Interviewer: The target is an HTH marR-type domain-containing protein from Actinomycetes, and the binder is a nanobody, numbered straight along its chain. Here are the two starting sequences.

Target: MASILLAMNDAPTDYLSLDSQLCFSIYRASRAVVRSYRPLLDELGLTYPQYLVMLVLWEADEPVPLKFIDSRLGLDSGTLTPLLKRLEKQGFVERRRDPADERRTLASLTADGDALRSRAECIPEAMAEAYEKLGLDLVEFKESLDVLAATPVDVELPWPSEEDFVR

Starting nanobody, the first template: EVQLVESGGGLVQAGGSLRLSCAASGSFSGSIVSGWYRQAPGKQRVVVASIGARGLAVYSNSVKGRFTISRDNAKNTVYLQMNSLKPEDTAVYYCWLFTRLGQRYWGQGTQVTVSS

Predicted starting complex, target first:
């Protein structure tokens, strides 16, 4: 039918208006959610990106290649290393050369990192309870976000060529 | 490693129907989202339909009301029922999936040709 911008049909739409941007709504919601985690994660000594790394490692419960963590979190190659270095300095994670391939690094939990798991178990439940008060169908909302994030979108625009700008 | 095999393509007259299947095999952690895209000769690939793990289906405007995506999690298979086919639906149809481990897989494609 109409694009998401046209579906906001209560007023004339300036397609470059910030209020009409789906991407800004997603961006703002993401930041608000991360902010809500801060008091809980402060008790664990973790930032939100570090918390996500720990979630991957707790679930795996074995040493994994750095690429596994990147893939799981959708990170580009330069983002993960600083997070792991910080977690290593905090004593939660260790990094070791992969014995099967000396050019690869494995990340794993220390005893302290593994022990942190039990203290973190309440966080997902507390956040789910807080969000239930909003009246959103959290299961359906999560599935919509998963479909949005996973569906490949290739967009090509008729950008002006270099010749179009030459005068 | 996951392998995707599409089937069900072919030649059909306008107004006809086809059902595409995409079976996933190999070491497999489960799909959280699967879907179809198509590519006509000389054109970019475009998304046709997507389906989430619990059955939420999304369609491009060009196929909404004519195509139905579904999934059978027990068989690791995704289907695309294509009704009221038009010549502009002529393309190679590719299935894809995204796993809970963050991996993306693509099929080899199956040709659909709709004659006028």
């Amino acid at each position: 039918m109409a694009s998401i911008l046209l579906a906001m049909n209560d007023a004339p739409t300036d397609y470059l208006s910030l209020d009409s941007q789906l991407c800004f709504s997603i961006y703002r919601a993401s930041r608000a959610v991360v902010r809500s985690y801060r008091p809980l994660l402060d008790e664990l000594g973790l930032t939100y990106p570090q918390y996500l790394v720990m979630l991957v490692l707790w679930e795996a419960d074995e040493p994994v290649p750095l690429k596994f963590i990147d893939s799981r979190l959708g990170l580009d190659s330069g983002t993960l290393t600083p997070l792991l270095k910080r977690l290593e300095k905090q004593g939660f994670v260790e990094r070791r050369r992969d014995p099967a391939d000396e050019r690869r690094t494995l990340a794993s939990l220390t005893a302290d990192g593994d022990a942190l798991r039990s203290r973190a178990e309440c966080i997902p439940e507390a956040m789910a309870e807080a969000y239930e008060k909003l009246g959103l169908d959290l299961v359906e909302f999560k599935e919509s976000l998963d479909v949005l994030a996973a569906t490949p979108v290739d967009v090509e625009l008729p950008w002006p060529s270099e010749e179009d700008f030459v005068r | 490693e996951v392998q995707l095999v599409e089937s069900g393509g072919g030649l059909v007259q306008a107004g006809g129907s086809l059902r595409l299947s995409c079976a996933a095999s190999g070491s497999f952690s489960g799909s959280i989202v699967s879907g179809w895209y198509r590519q006509a000769p000389g054109k970019q690939r475009v998304v046709v339909a997507s389906i989430g793990a619990r059955g939420l289906a999304v369609y491009s405007n060009s196929v909404k009301g004519r195509f139905t995506i579904s999934r059978d999690n027990a068989k690791n298979t995704v289907y695309l029922q294509m009704n009221s086919l038009k010549p502009e639906d002529t393309a190679v149809y590719y299935c894809w999936l995204f796993t809970r481990l963050g991996q993306r897989y693509w099929g080899q494609g199956t040709q659909v040709t709709v004659s006028s």

Interviewer: Where does the nanobody sit?

Designer: On a mostly helical surface with a loop at its edge. CDR2 lies along a target helix, where the backbones of Ala53, Arg54, Gly55 and Leu56 all hydrogen-bond to the target's Glu143. CDR3 reaches further: its Arg100 forms a salt bridge with target Glu59, Leu101 rests against target Phe68 and Arg72, and Trp96 and Phe98 cover target Ala150. In the framework, Arg45 pairs with target Asp154, Gln44 hydrogen-bonds to target Glu156, and Val47 meets target Thr151.

Interviewer: How are the edits judged?

Designer: The structures and the outcomes are all computed, none measured: each effect is the difference between interface scores that a structure prediction model gives the two designs. Whether any of them really binds is unknown.

Interviewer: The first variant is G52A + R54K, both in CDR2. What do the old residues do?

Designer: Gly52 only grazes target Glu143 and Val147. Arg54 lies against target Val139 and Glu143, and its backbone bonds to Glu143. The pair is computed to be favorable, by a plain margin, so both edits enter the template. Ala52 now rests on Glu143, while Lys54 keeps every contact Arg54 had, probably because it keeps the positive charge beside an acidic residue. Gly102 loses a backbone hydrogen bond to target Ser71, so the contacts explain the gain only in part.

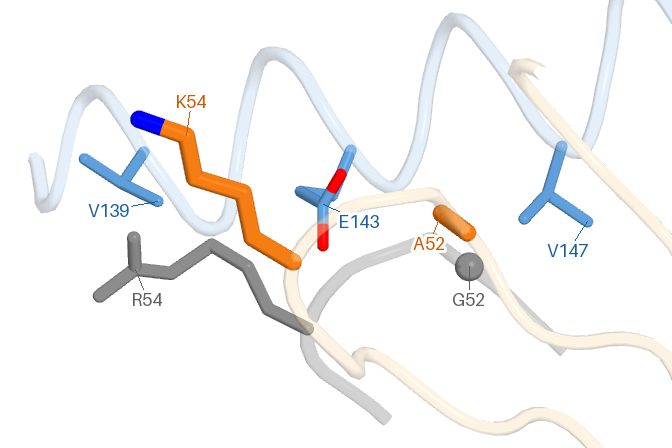
Close-up of G52A + R54K, with the old side chains in gray, the new ones in orange and target residues Val139, Glu143 and Val147 in blue. Each close-up shows one of several predicted models, with close polar atoms joined by dashes; only those that persist from model to model count as bonds in the text.

Interviewer: Now L56H + R104W, one edit in CDR2 and one in CDR3.

Designer: Leu56 touches target Glu143 and Ser144, and its backbone bonds to Glu143. The side chain of Arg104 hydrogen-bonds to the backbone of target Ala149 and Ala150 and covers Ala150. This variant is computed to be strongly unfavorable, and the template stays as it is. The model finds no placement it trusts, so there are no new contacts to read and no way to divide the blame.

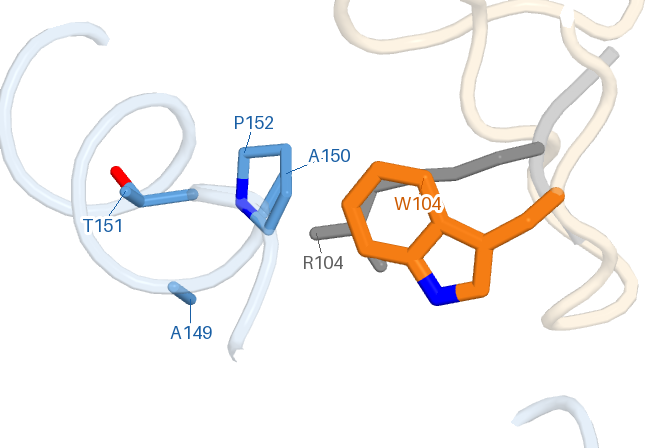
Close-up of R104W, with target residues Ala149, Ala150, Thr151 and Pro152.

Interviewer: The same two positions again, with different residues: L56F + R104Y.

Designer: The old contacts are those just described. Together the edits are computed to be plainly favorable, and both are carried forward. Phe56 reaches target Glu140, Glu143, Ser144 and Val147, and its backbone bond to Glu143 survives. Tyr104 still hydrogen-bonds to the backbone of Ala150 through its side chain, and adds contact with target Pro152. A likely reason is that the larger aromatic ring at 56 covers more of the helix, though the two edits are not separated.

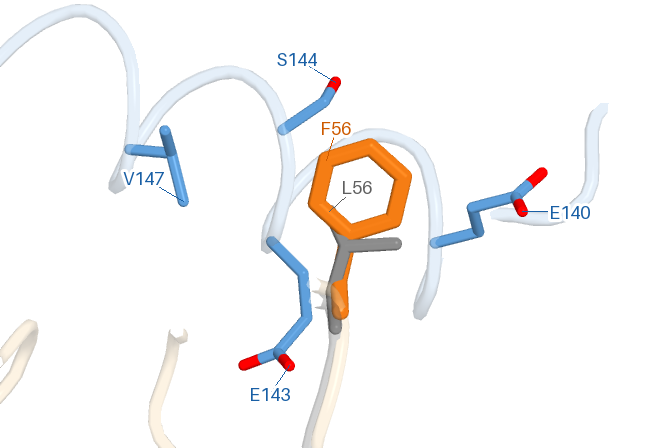
Close-up of L56F, with target residues Glu140, Glu143, Ser144 and Val147.

Interviewer: Next, S50H + A52V in CDR2.

Designer: Ser50 hydrogen-bonds to target Thr151, and Ala52 rests on target Glu143. The variant is computed to be unfavorable by a large margin, so neither edit is kept. Its predicted placement is too uncertain to give contacts. Both new side chains are bulkier, and crowding is a possible cause.

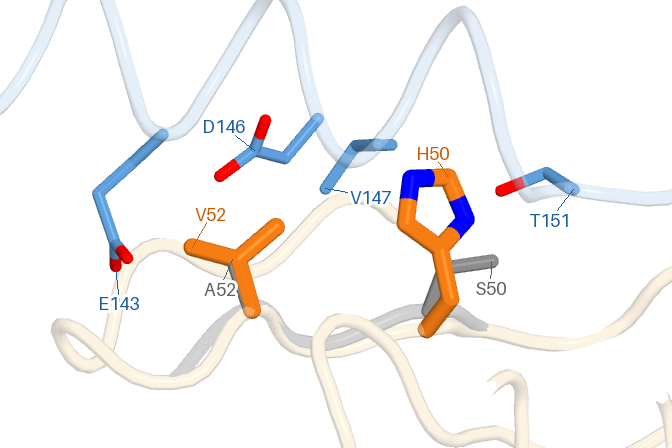
Close-up of S50H + A52V laid onto the earlier design's pose, with target residues Glu143, Asp146, Val147 and Thr151.

Interviewer: Then A53F + G102N, one edit in each of the two long loops.

Designer: Ala53 contributes a backbone hydrogen bond to target Glu143. Gly102 has only a slight contact with target Ser71. Here the result is computed to be favorable, again plainly, and the template takes both edits. Asn102 uses its side chain to hydrogen-bond to the backbone of Ser71, something glycine has no side chain to do. Phe53 keeps the old backbone bond but shows no new contact, so what its ring adds, if anything, is unexplained.

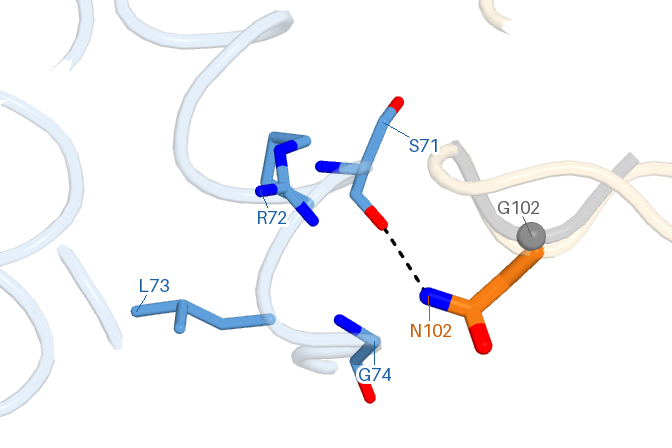
Close-up of G102N, with target residues Ser71, Arg72, Leu73 and Gly74.

Interviewer: F53D + G55I, close together in CDR2?

Designer: Phe53 and Gly55 each give a backbone hydrogen bond to target Glu143. Changing both is computed to be strongly unfavorable, and the template is unchanged. Asp53 loses its bond and places a negative charge near Glu143, which is also negative; that repulsion is a likely part of the loss. Ile55 keeps its backbone bond and even gains contact with target Val139 and Glu140, so its own share is unclear.

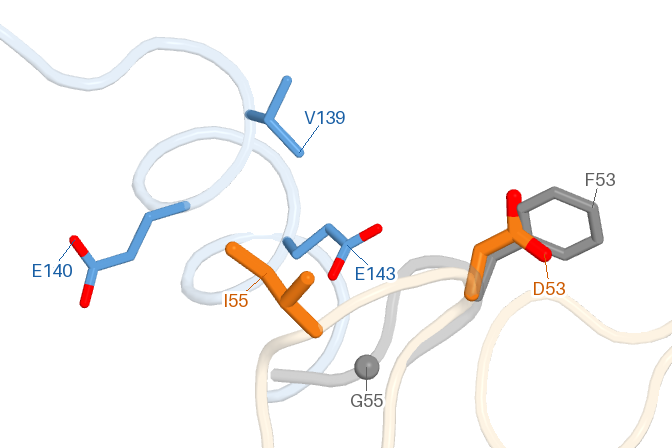
Close-up of F53D + G55I with the old binder laid onto the new pose, and target residues Val139, Glu140 and Glu143.

Interviewer: R100E + Y104V, both in CDR3.

Designer: Arg100 forms the salt bridge with target Glu59, and it also lies against target Arg72 and bonds to it through its backbone, despite the like charges there. Tyr104 bonds to the backbone of Ala150 and touches Ala150 and Pro152. The pair is computed to be unfavorable, clearly but not drastically, and is dropped. Glu100 keeps its contacts with Arg72 but loses the salt bridge, as expected when its charge matches that of Glu59. Val104 has only a trace of contact with Pro152, and Val47 loses Thr151.

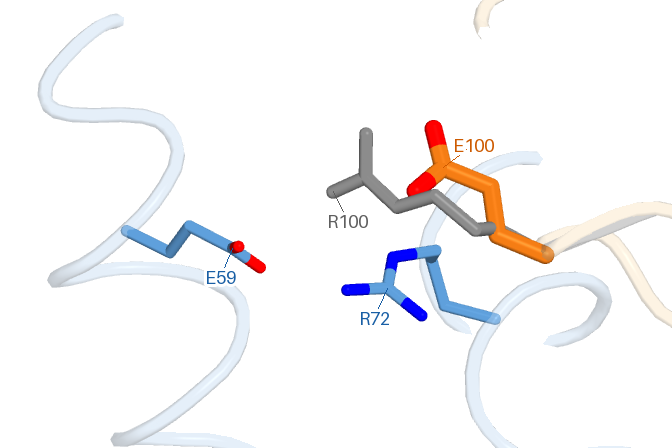
Close-up of R100E, with target residues Glu59 and Arg72.

Interviewer: A52F + Y104K?

Designer: Ala52 sits on target Glu143, and Tyr104 has the Ala150 and Pro152 contacts just described. This one is computed to be unfavorable to a large degree, and the template stands. No dependable placement emerges, so the contacts cannot say which edit does the harm.

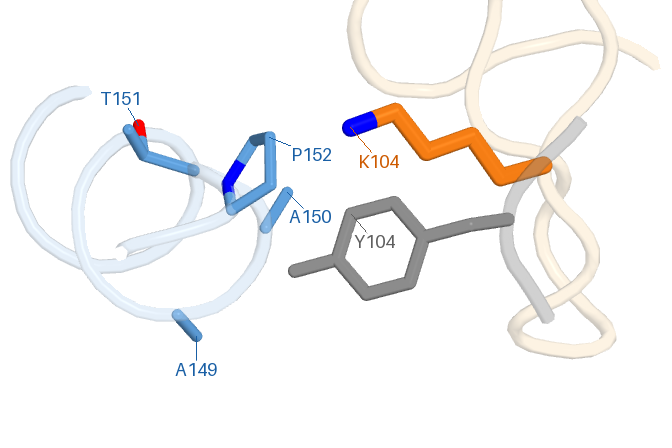
Close-up of Y104K, with target residues Ala149, Ala150, Thr151 and Pro152.

Interviewer: L101Q + Y104P, in CDR3 again.

Designer: Leu101 rests against target Phe68, Ser71 and Arg72; Tyr104 is as before. The prediction is unfavorable, by a plain margin, and neither edit is adopted. Gln101 keeps Ser71 and Arg72 but loses Phe68, perhaps because a polar side chain suits that greasy neighbor less well. Pro104 has no lasting contact with the target. Val47 and Val58 also lose their contacts with Thr151 and Val147.

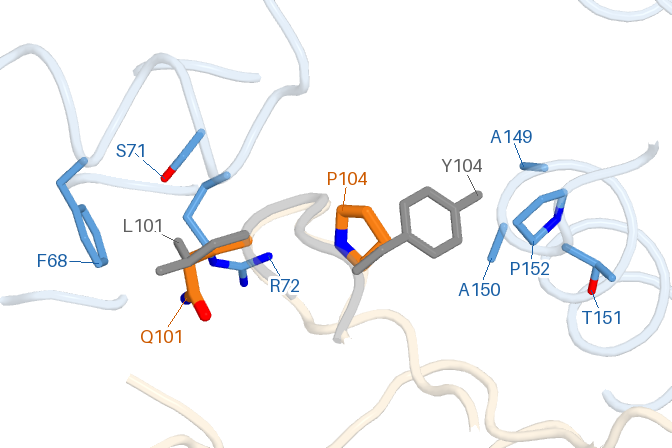
Close-up of L101Q + Y104P, with target residues Phe68, Ser71, Arg72, Ala149, Ala150, Thr151 and Pro152.

Interviewer: G55L + F56M, neighbors in CDR2.

Designer: Gly55 offers its backbone to target Glu143. Phe56 does the same while its ring covers Glu140, Glu143, Ser144 and Val147. Computed together, the edits are strongly unfavorable, and the template keeps Gly55 and Phe56. The model cannot settle the complex, so the cause stays open.

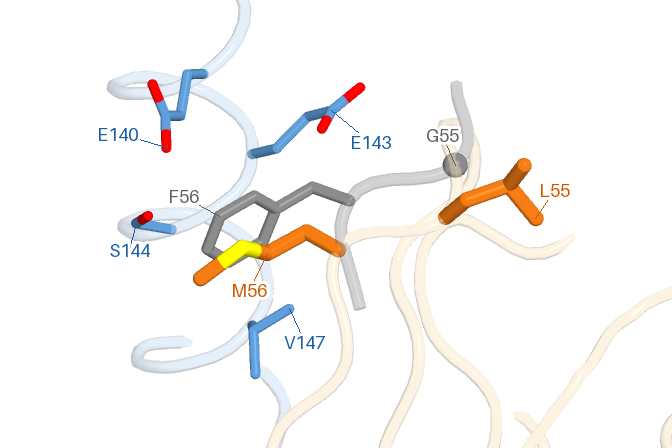
Close-up of G55L + F56M, with target residues Glu140, Glu143, Ser144 and Val147.

Interviewer: R100W + Y104V. Position 100 now gets an aromatic residue.

Designer: Arg100 still has its salt bridge to target Glu59 and its contacts with Arg72, and Tyr104 still bonds to Ala150. The variant is computed to be unfavorable, again plainly rather than severely, and is not kept. Trp100 retains only the backbone bond to Arg72; being uncharged, it cannot replace the salt bridge. Val104 just grazes Ala150 and Pro152, and Val47 loses Thr151.

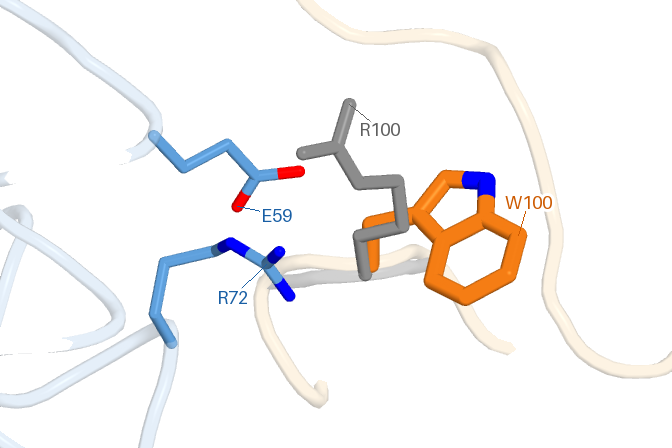
Close-up of R100W, with target residues Glu59 and Arg72.

Interviewer: S50G + G55P, both in CDR2.

Designer: Ser50 hydrogen-bonds to target Thr151, and Gly55 bonds to Glu143 through its backbone. The change is computed to be unfavorable, and heavily so; the template holds. There is no reliable pose to examine. Glycine has no side chain to replace serine's hydroxyl, which may be part of it.

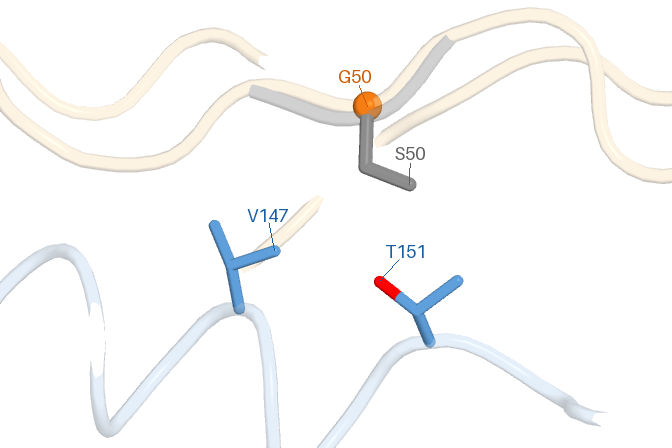
Close-up of S50G laid onto the earlier design's pose, with target residues Val147 and Thr151.

Interviewer: G55L + F98I?

Designer: Gly55 has its backbone bond to target Glu143, and Phe98 covers target Ala150. A large unfavorable effect is computed, and both edits are left out. The predicted arrangement is not trustworthy enough to show what replaces those contacts.

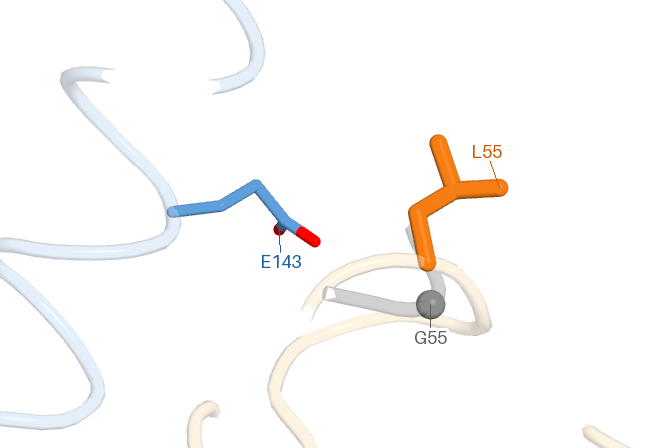
Close-up of G55L laid onto the earlier design's pose, with target residue Glu143.

Interviewer: K54P + R100Q, which removes two positive charges.

Designer: Lys54 lies against target Glu143 and bonds to it through its backbone. Arg100 holds the salt bridge with Glu59 and touches Arg72. Losing both is computed to be strongly unfavorable, so the template does not change. The new contacts are unresolved, but giving up two positive charges near acidic residues is a plausible reason.

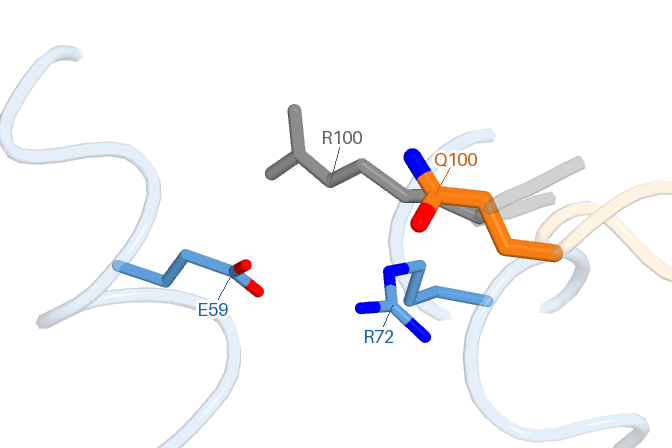
Close-up of R100Q, with target residues Glu59 and Arg72.

Interviewer: V33W + K54Y, which brings in CDR1.

Designer: Val33 nestles against target Asp146, Val147 and Ala150, and Lys54 has the Glu143 contacts just named. The pair is computed to be highly unfavorable and goes no further. With no settled pose, the contacts give no explanation; tryptophan may simply be too large for the space valine fills.

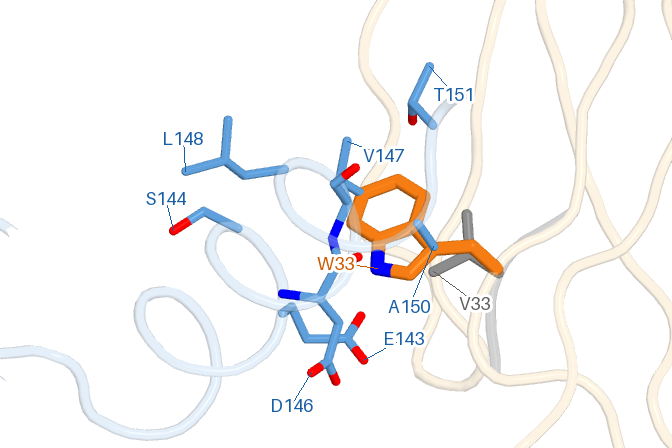
Close-up of V33W laid onto the earlier design's pose, with target residues Glu143, Ser144, Asp146, Val147, Leu148, Ala150 and Thr151.

Interviewer: F56V + L101P?

Designer: Phe56 spans target Glu140, Glu143, Ser144 and Val147, and Leu101 touches Phe68, Ser71 and Arg72. The outcome is computed to be unfavorable by a wide margin, and the template remains. Val56 keeps Glu140, Glu143 and its backbone bond but loses Ser144 and Val147, as its smaller size would suggest. Pro101 loses Phe68, and Arg100 loses its backbone bond to Arg72.

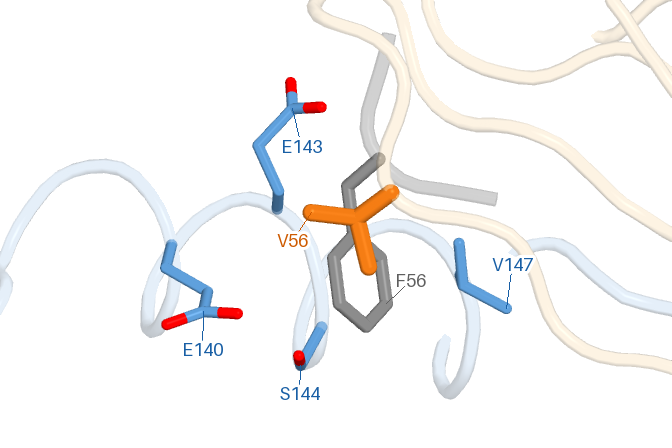
Close-up of F56V, with target residues Glu140, Glu143, Ser144 and Val147.

Interviewer: And G55K + L101Q?

Designer: Gly55 gives its backbone bond to target Glu143, and Leu101 has the three contacts just listed. The variant is computed to be strongly unfavorable and is rejected. Its pose is unclear. A positive charge near Glu143 does not rescue it, so charge alone does not decide what position 55 accepts.

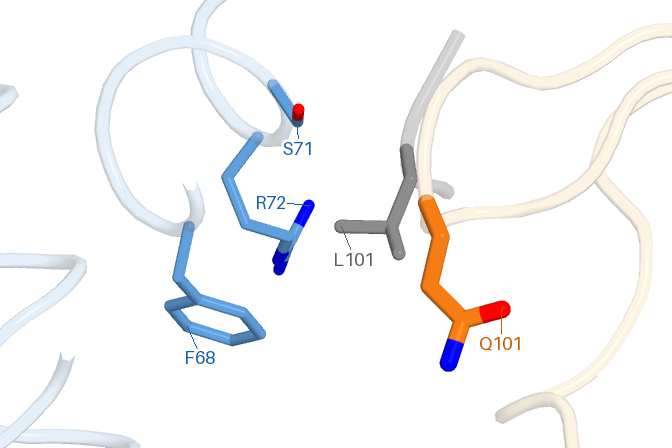
Close-up of L101Q laid onto the earlier design's pose, with target residues Phe68, Ser71 and Arg72.

Interviewer: That was the last variant. Which design is best overall?

Designer: The template set by A53F + G102N. It carries G52A, A53F, R54K, L56F, G102N and R104Y, and is computed to be far more favorable than the start.

Best design: EVQLVESGGGLVQAGGSLRLSCAASGSFSGSIVSGWYRQAPGKQRVVVASIAFKGFAVYSNSVKGRFTISRDNAKNTVYLQMNSLKPEDTAVYYCWLFTRLNQYYWGQGTQVTVSS

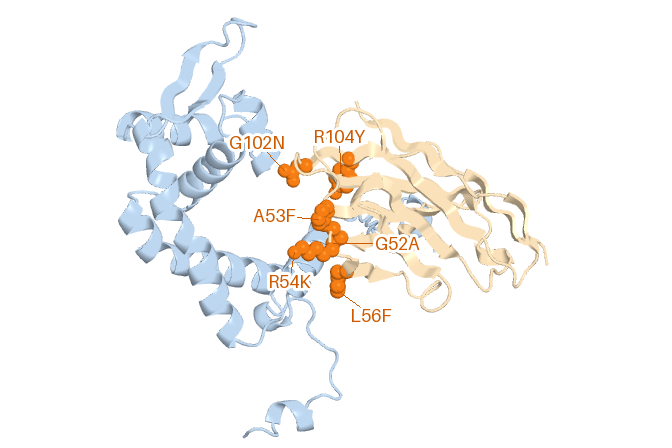
The whole final complex, with the target in pale blue, the binder in pale orange and the side chains that differ from the start as orange spheres.

Interviewer: So what does this target want from a binder?

Designer: The predictions favor a CDR2 that fits closely along the helix around target Glu143. Position 55 is best left as glycine: isoleucine, leucine, proline and lysine all appear in strongly unfavorable pairs, though never alone. Position 52 favors small alanine over valine or phenylalanine, and 50 favors serine, facing Thr151. Position 54 suits a positive charge, and 53 should not be acidic. At 56, a broad aromatic ring does better than histidine, methionine or valine.

Interviewer: And in the other loops?

Designer: In CDR3, the predictions favor arginine at 100 to pair with Glu59, a greasy leucine at 101 to reach Phe68, and asparagine at 102 to bond with the backbone of Ser71. Tyrosine suits 104, where it both bonds and makes contact at Ala150; tryptophan, valine, lysine and proline all sit in losing pairs. Phe98 and, in CDR1, Val33 are better kept, each on the evidence of one pair. Every variant changes two residues, so these are leanings for single positions, not proof.